# Binder replacements against bacterial citrate lyase acyl carrier protein

The target is bacterial citrate lyase acyl carrier protein: MELKKAAMAGTVESSDAQITVEPGTNGIELNIESSVIQQYGRQIKAVVLETLKKLDVKNAKVSVVDKGALDCTLKARVEGAVFRSINDDPDTPNPWEVL

The starting minibinder: HLTSRQRLERLRKHVEKILKKIAELMEEAEKSDGEEAKKLMNKAGTLLAMIKDDIRQFLEREAQQ

Computed backbone of the complex, before any changes:
């Protein structure tokens, strides 16, 4: 899966994460800022990378600003950003139910 | 060229479909054993997070008008 444009999902509110993706050429370039980086930094990185792998995203620049998001929320924000980077029509909802 | 009303209608139908799927996952989790139930509930949580962000994005796009 090749990203087409920069896109974003989520917020910097408590218990959320804002994830931005951009097209890339050098594999996954991942930057993580988190209010819980010392305790959960490895888990955050693992969830983001696993989600990108399941989506078959091979090249991307990914920025994560985490404010204590649950793993299921992190998954949603990665998927949301990726599909929005590919979606040519912002008025057409993404089919989350088939993922 | 969708109108504001048409965009809201599309969002509503989308959210309704996802809420039905969430309810199905939770019902299935209720019938499942520990680890499988946890997986199903996590998937329901992911879907819920997705539609919350869909609504936020709708509000932001409408505010840019």
């Amino acid at each position: 899966m090749e990203l087409k444009k920069a896109a974003m999902a989520g917020t910097v509110e408590s218990s959320d994460a804002q994830i931005t993706v951009e097209p890339g050429t050098n594999g996954i370039e991942l930057n993580i800022e988190s209010s819980v980086i010392q305790q959960y930094g490895r888990q955050i990185k693992a969830v983001v990378l696993e989600t990108l792998k399941k989506l078959d995203v091979k090249n991307a620049k990914v920025s994560v600003v985490d404010k204590g998001a649950l793993d299921c929320t992190l998954k949603a924000r990665v998927e949301g950003a990726v599909f929005r980077s590919i979606n040519d029509d912002p008025d057409t909802p993404n089919p989350w139910e088939v993922l | 060229h969708l109108t504001s009303r048409q965009r809201l209608e599309r969002l509503r139908k989308h959210v309704e479909k996802i809420l039905k799927k969430i309810a199905e996952l939770m019902e299935e989790a209720e019938k499942s054993d520990g680890e499988e139930a946890k997986k199903l509930m996590n998937k329901a949580g992911t879907l819920l997070a997705m539609i919350k962000d869909d609504i936020r994005q709708f509000l932001e796009r409408e505010a840019q008008q």

All structures and outcomes here are computed predictions, not measurements.

## Mutant 1

Suppose the binder receives p.Ile18Gly, p.Met50Lys and p.Gln57Tyr: what happens to binding?

Predicted binding increases greatly, and this mutant becomes the baseline. Lys50 keeps most of methionine's packing and adds a salt bridge to target Glu79. Tyr57 rests on target Arg84 without glutamine's hydrogen bond. Gly18 gives up packing, while binder His14 gains hydrogen bonds to target Asn94 and Trp96. The new polar contacts may help, but no replacement can be credited alone.

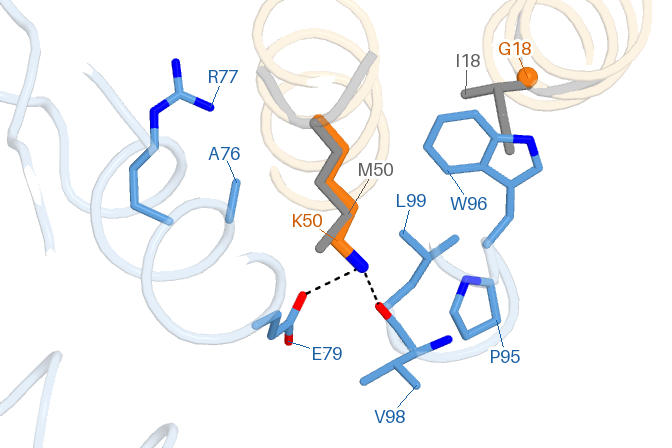
Replacements p.Met50Lys and p.Ile18Gly near target Glu79 and Trp96, with old side chains gray, new ones orange and target residues blue. These views use one predicted model apiece and draw its polar contacts as dashes; the discussion ignores those that don't recur across predictions.

## Mutant 2

Do p.Arg7Phe, p.Asp54Val and p.Arg61Tyr make a better or a worse binder?

A far worse one is predicted, with no reliable placement on the target. In the baseline, both arginines meet target Asp91 and Asp54 pairs with target Arg84, so losing complementary charges is a plausible cause.

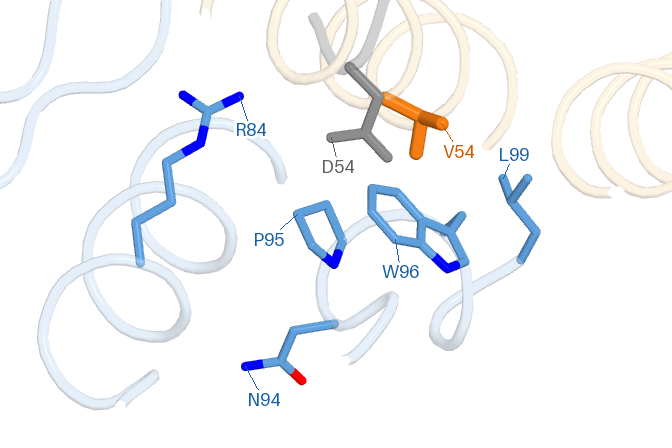
Replacement p.Asp54Val near target Arg84 and Trp96.

## Mutant 3

Are p.His14Ser, p.Lys50Met and p.Asp54Asn likely to reinforce the interaction?

No, it is predicted to stay about the same, and the baseline stands. Met50 loses the bridge to target Glu79, and Ser14 loses histidine's packing against target Trp96. Asn54 trades its salt bridge for hydrogen bonds to target Arg84 and Asn94, which may compensate.

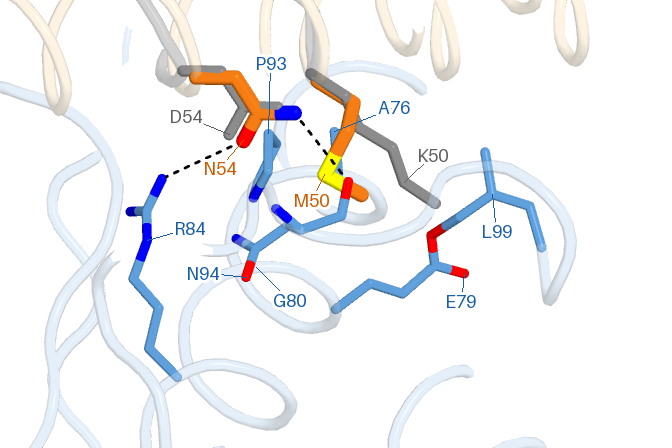
Replacements p.Lys50Met and p.Asp54Asn near target Glu79, Arg84 and Asn94.

## Mutant 4

Compared with the baseline, does binding improve with p.Asp53Gln, p.Arg56Asn and p.Tyr57Trp?

No, modelled binding declines. Trp57 reaches further, to target Gly80 and Asn94, but neutral Gln53 cannot form a salt bridge with target Arg84, and binder Asp54 loses its bridge too. Extra packing apparently does not repay those losses.

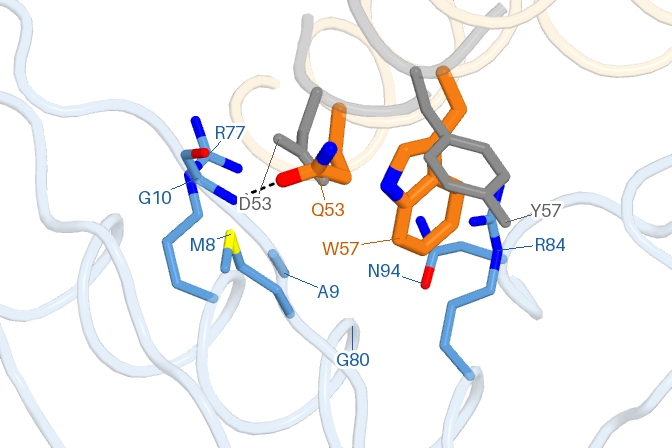
Replacements p.Asp53Gln and p.Tyr57Trp near target Gly80, Arg84 and Asn94.

## Mutant 5

What happens to binding with p.Arg10Asp, p.His14Met and p.Ala49Gln?

Predicted binding decreases sharply, and no dependable complex emerges. Methionine cannot reproduce the histidine ring's hydrogen bonds to target Asn94 and Trp96, and Asp10 may be repelled by target Asp89 and Asp91.

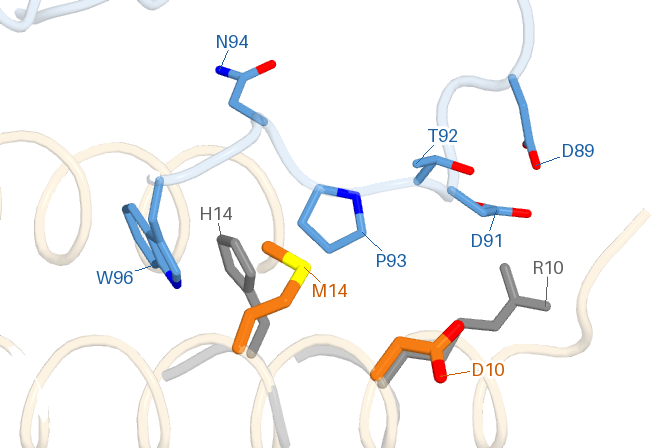
Replacements p.His14Met and p.Arg10Asp, overlaid on the baseline pose, near target Asp89, Asp91 and Trp96.

## Mutant 6

Is the binder better or worse with p.Lys21Leu, p.Asp53Val and p.Tyr57Phe?

Far worse in the prediction, which leaves its position uncertain. Valine cannot supply Asp53's salt bridge to target Arg84 or its hydrogen bond to the target's Gly10 backbone, which may explain part of the drop.

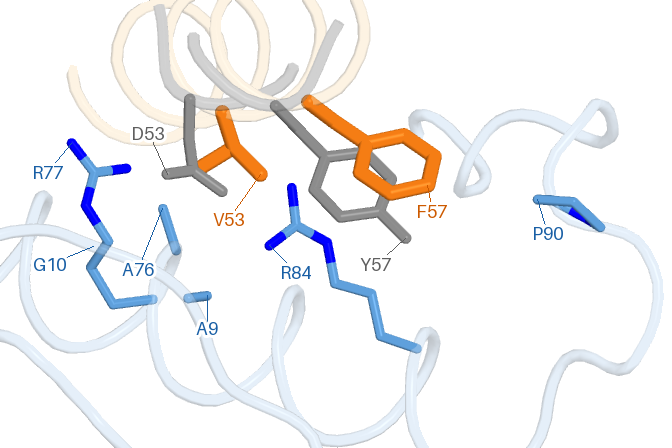
Replacements p.Asp53Val and p.Tyr57Phe near target Gly10 and Arg84.

## Mutant 7

Would p.Lys43Ala, p.Ala49Glu and p.Arg56Gly strengthen the interaction?

No, they are expected to undermine it. Glu49 gains a salt bridge to target Arg77, but binder Asp53 loses hold of target Ala9 and Gly10. An attractive new charge pair can come with losses nearby.

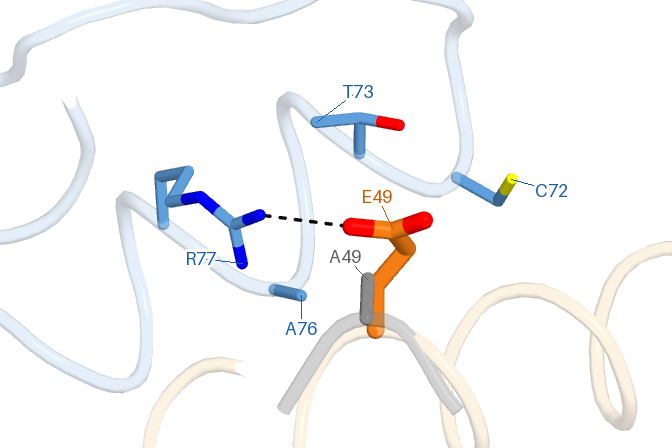
Replacement p.Ala49Glu near target Thr73 and Arg77.

## Mutant 8

Does the version with p.Lys50Met, p.Lys52Trp and p.Arg56Glu bind better than the baseline?

No, computed binding declines steeply, with no trustworthy pose. Methionine cannot keep lysine's bridge to target Glu79, yet mutant 3 tolerates it, so the accompanying replacements probably matter.

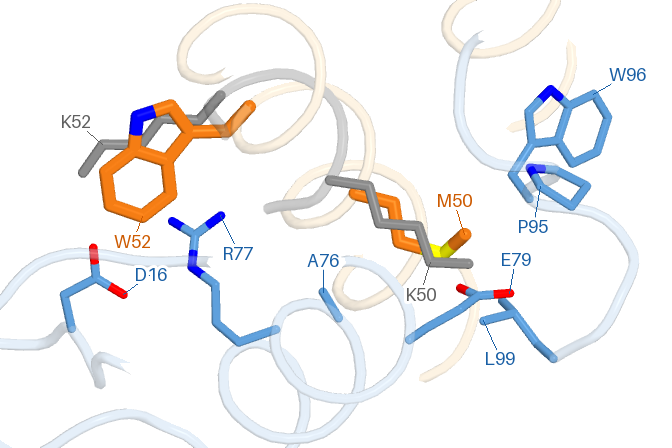
Replacements p.Lys50Met and p.Lys52Trp near target Asp16, Arg77 and Glu79.

## Mutant 9

How does binding respond to p.His14Trp, p.Arg56His and p.Arg61Val?

It is predicted to fall greatly, and the binder's placement is unresolved. Tryptophan may be too bulky for histidine's site beside target Pro93 and Trp96, while valine cannot replace Arg61's bridge to target Asp91.

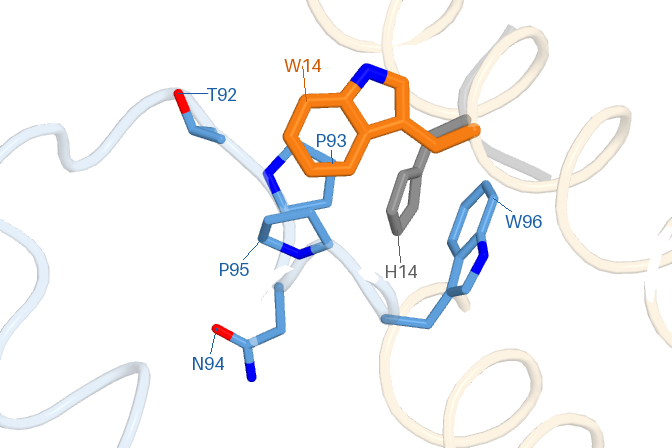
Replacement p.His14Trp near target Pro93 and Trp96.

## Mutant 10

Do p.Arg7Leu, p.His14Trp and p.Ala49Arg yield a better or a worse binder?

A much worse predicted binder, without a credible docking. Trp14 may again crowd its site, and Arg49 puts a long, positive side chain where alanine sits close to target Thr73 and the positive Arg77.

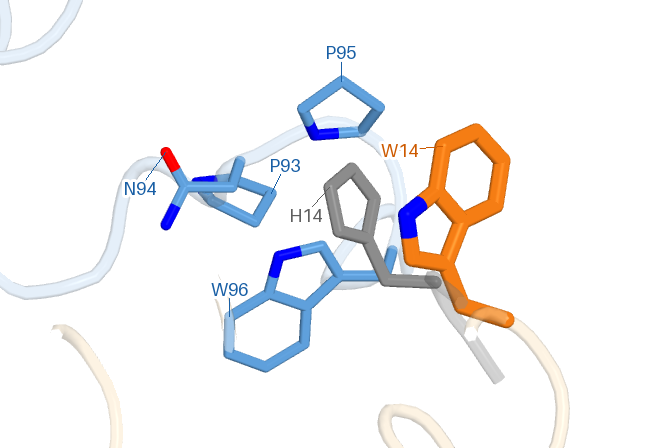
Replacement p.His14Trp beside target Asn94, Pro95 and Trp96.

## Mutant 11

Is the interaction likely to be reinforced by p.Glu28Lys, p.Asn42Glu and p.Tyr57Arg?

No, the modelled interaction is severely undermined, and its geometry is unclear. Binder positions 28 and 42 have little or no target contact in the baseline. Arg57 may repel target Arg84, against which tyrosine lies.

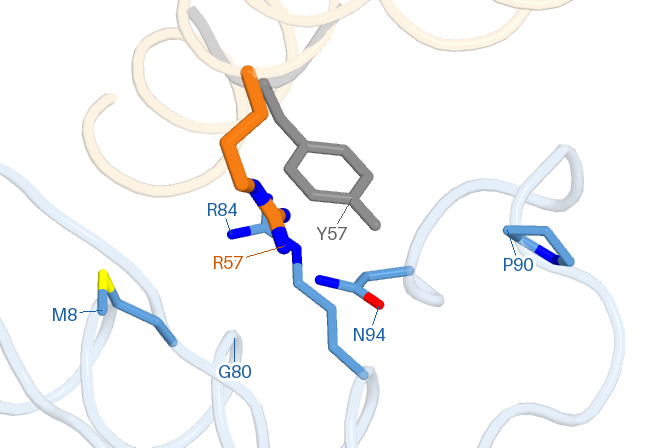
Replacement p.Tyr57Arg, overlaid on the baseline pose, near target Arg84.

## Mutant 12

Relative to the baseline, do p.His14Met, p.Gly45Val and p.Lys52Tyr improve binding?

No, predicted binding drops sharply, and no convincing arrangement appears. Gly45 and Lys52 only graze the target, so losing the His14 ring's hydrogen bonds is a reasonable suspect, though added bulk could also interfere.

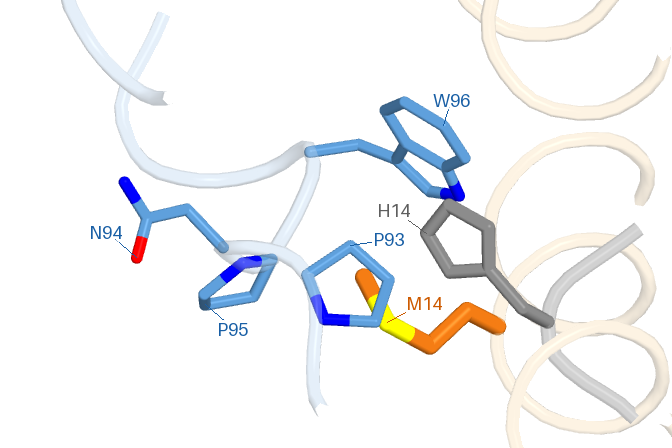
Replacement p.His14Met near target Asn94 and Trp96.

## Mutant 13

If p.Leu47Val, p.Ala49Asp and p.Arg56Lys are introduced, what happens to binding?

Computed binding decreases greatly. Val47 still meets target Trp96 and adds Leu99, Asp49 gains a hydrogen bond to target Thr73, and Lys56 leans on target Thr11. These contacts do not explain the decline.

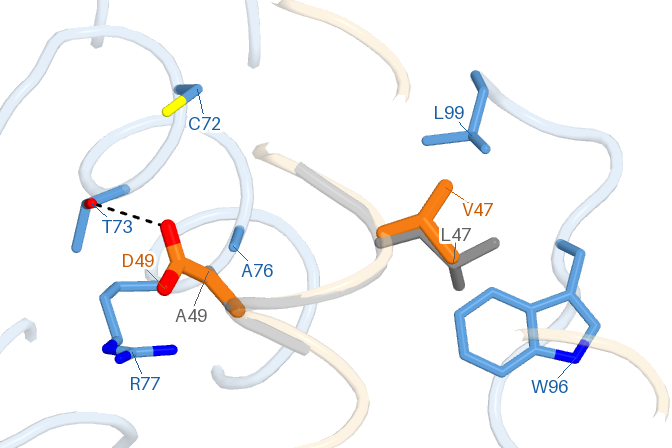
Replacements p.Ala49Asp and p.Leu47Val near target Thr73, Trp96 and Leu99.

## Mutant 14

Will p.Lys17Met, p.Leu47Gln and p.Arg61Lys leave the binder better or worse?

Worse, the prediction says. Gln47 stays against target Trp96, but Lys61 loses arginine's contacts with target Pro90 and Asp91. Charge alone may not substitute for arginine's reach and hydrogen bonding.

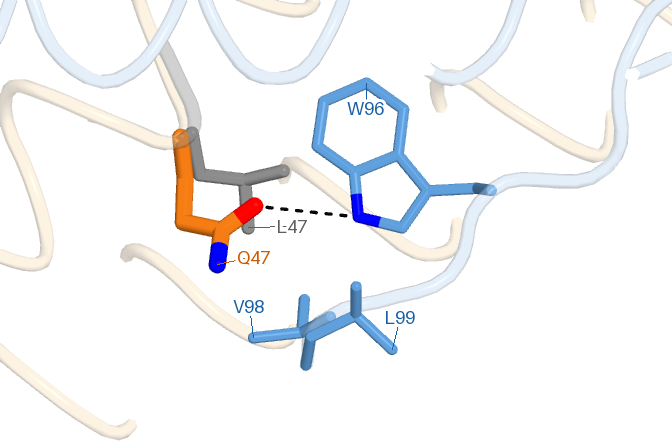
Replacement p.Leu47Gln near target Trp96 and Leu99.

## Mutant 15

Should we expect p.Gly45Leu, p.Asp54His and p.Tyr57Val to reinforce the interaction?

No, it is predicted to weaken greatly. His54 trades the bridge to target Arg84 for packing against Pro93, Asn94 and Trp96, and the short Val57 hardly reaches that arginine. These losses may outweigh Leu45's closer contact with target Cys72.

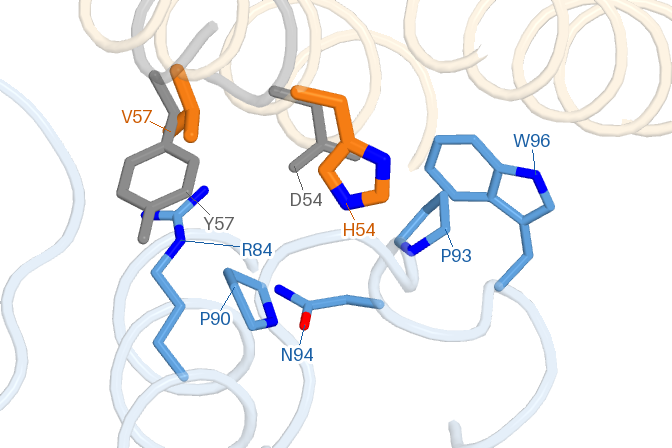
Replacements p.Asp54His and p.Tyr57Val near target Arg84 and Pro93.

## Mutant 16

Does the version carrying p.Asn42Gly, p.Leu47Phe and p.Arg56Val outperform the baseline?

No, modelled binding declines. Phe47 keeps leucine's contact with target Trp96, and Val56 removes a like charge near target Arg84, while binder Thr46 slips off target Lys75. The contacts offer no clear cause.

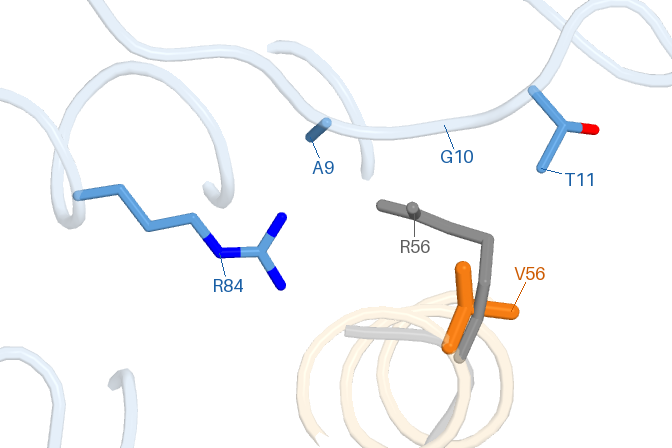
Replacement p.Arg56Val near target Thr11 and Arg84.

## Mutant 17

What do p.Leu47Ile, p.Lys50Arg and p.Gln64Ala do to binding?

Predicted binding increases, and this mutant becomes the baseline. Arg50 keeps the bridge to target Glu79, reaches Phe83 and hydrogen-bonds to the target backbone at Asn94 and Pro95, though binder His14 loses its bond to Asn94. Ile47 adds target Leu99 to its packing, and position 64 stays out of contact. Arginine's broad, hydrogen-donating tip and the extra hydrophobic packing may both contribute.

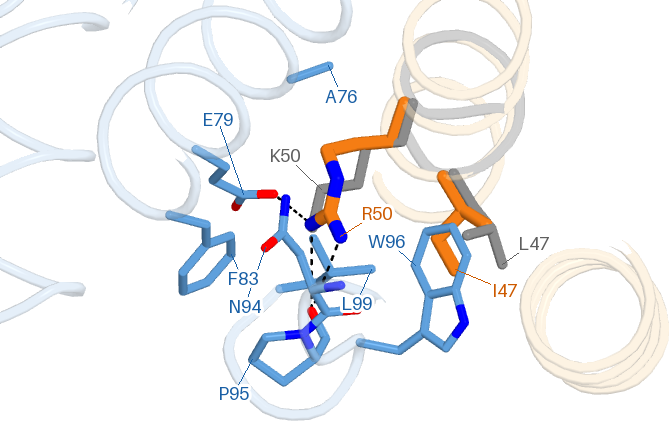
Replacements p.Lys50Arg and p.Leu47Ile near target Glu79, Phe83, Trp96 and Leu99.

## Mutant 18

Do p.His14Val, p.Thr46Tyr and p.Asp54Asn turn this into a better or a worse binder?

A far worse one, by prediction. Tyr46 hydrogen-bonds to target Glu79 instead of Cys72, Val14 loses target Trp96, and Asn54 leaves target Arg84 for Asn94. Since mutant 3 tolerates Asn54, the other replacements or the combination are likelier causes.

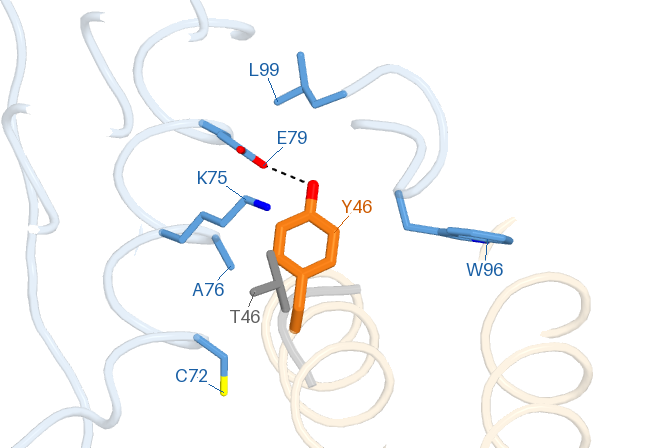
Replacement p.Thr46Tyr near target Cys72 and Glu79.

## Mutant 19

Are p.Arg50Phe, p.Ile51Leu and p.Asp54Met likely to strengthen the interaction?

No, the computed interaction is much weaker. Phe50 and Met54 find packing but forfeit the salt bridges to target Glu79 and Arg84, and Leu51 draws back from target Trp96. Hydrophobic bulk seems a poor exchange for those charge pairs.

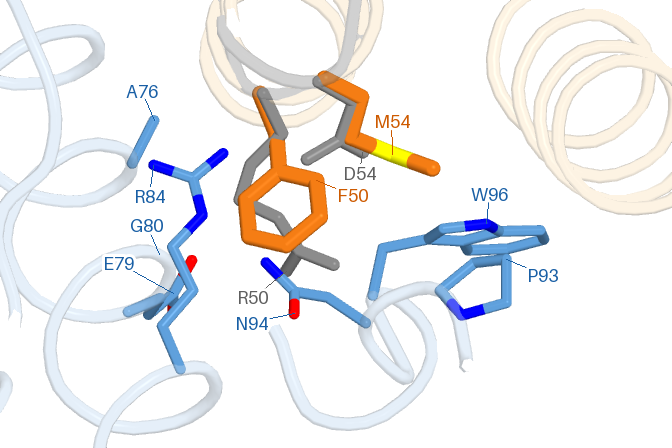
Replacements p.Arg50Phe and p.Asp54Met near target Glu79, Arg84 and Trp96.

## What the target asks of a binder

The best design is mutant 17, predicted to bind far better than the start. It carries p.Ile18Gly, p.Leu47Ile, p.Met50Arg, p.Gln57Tyr and p.Gln64Ala.

Its sequence: HLTSRQRLERLRKHVEKGLKKIAELMEEAEKSDGEEAKKLMNKAGTILARIKDDIRYFLEREAAQ

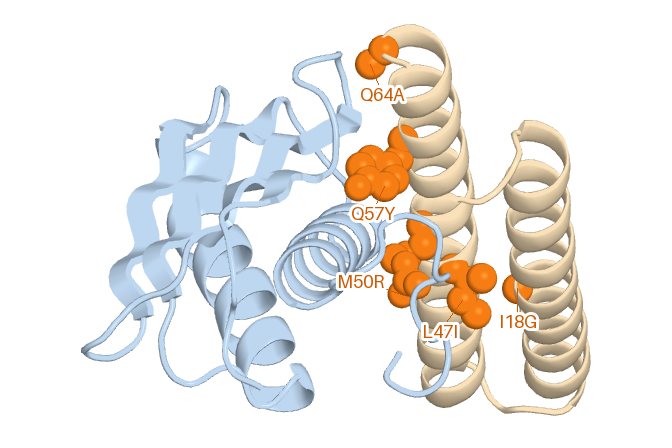
The final complex, with the target pale blue, the binder pale orange and side chains that differ from the start as orange spheres.

Because replacements come in groups, preferences at single positions are inferences. On the binder's second helix, the predictions favor complementary charges: Arg50 for target Glu79 and the nearby backbone, Asp53 and Asp54 for target Arg84, and Arg61 for target Asp91. They also favor Tyr57 against target Arg84, isoleucines at 47 and 51 against target Trp96, and compact Thr46 and Ala49 against the target helix. On the binder's first helix, they favor His14 hydrogen-bonding to target Trp96, with Arg7 and Arg10 facing the target's acidic loop.

The predictions disfavor hydrophobic replacements at binder positions 14, 53 and 54, larger side chains at 49, and giving up Arg61. Some polar contacts can be exchanged, as in mutant 3, but designs that trade the salt bridges to target Arg84 for extra packing are predicted to bind less well.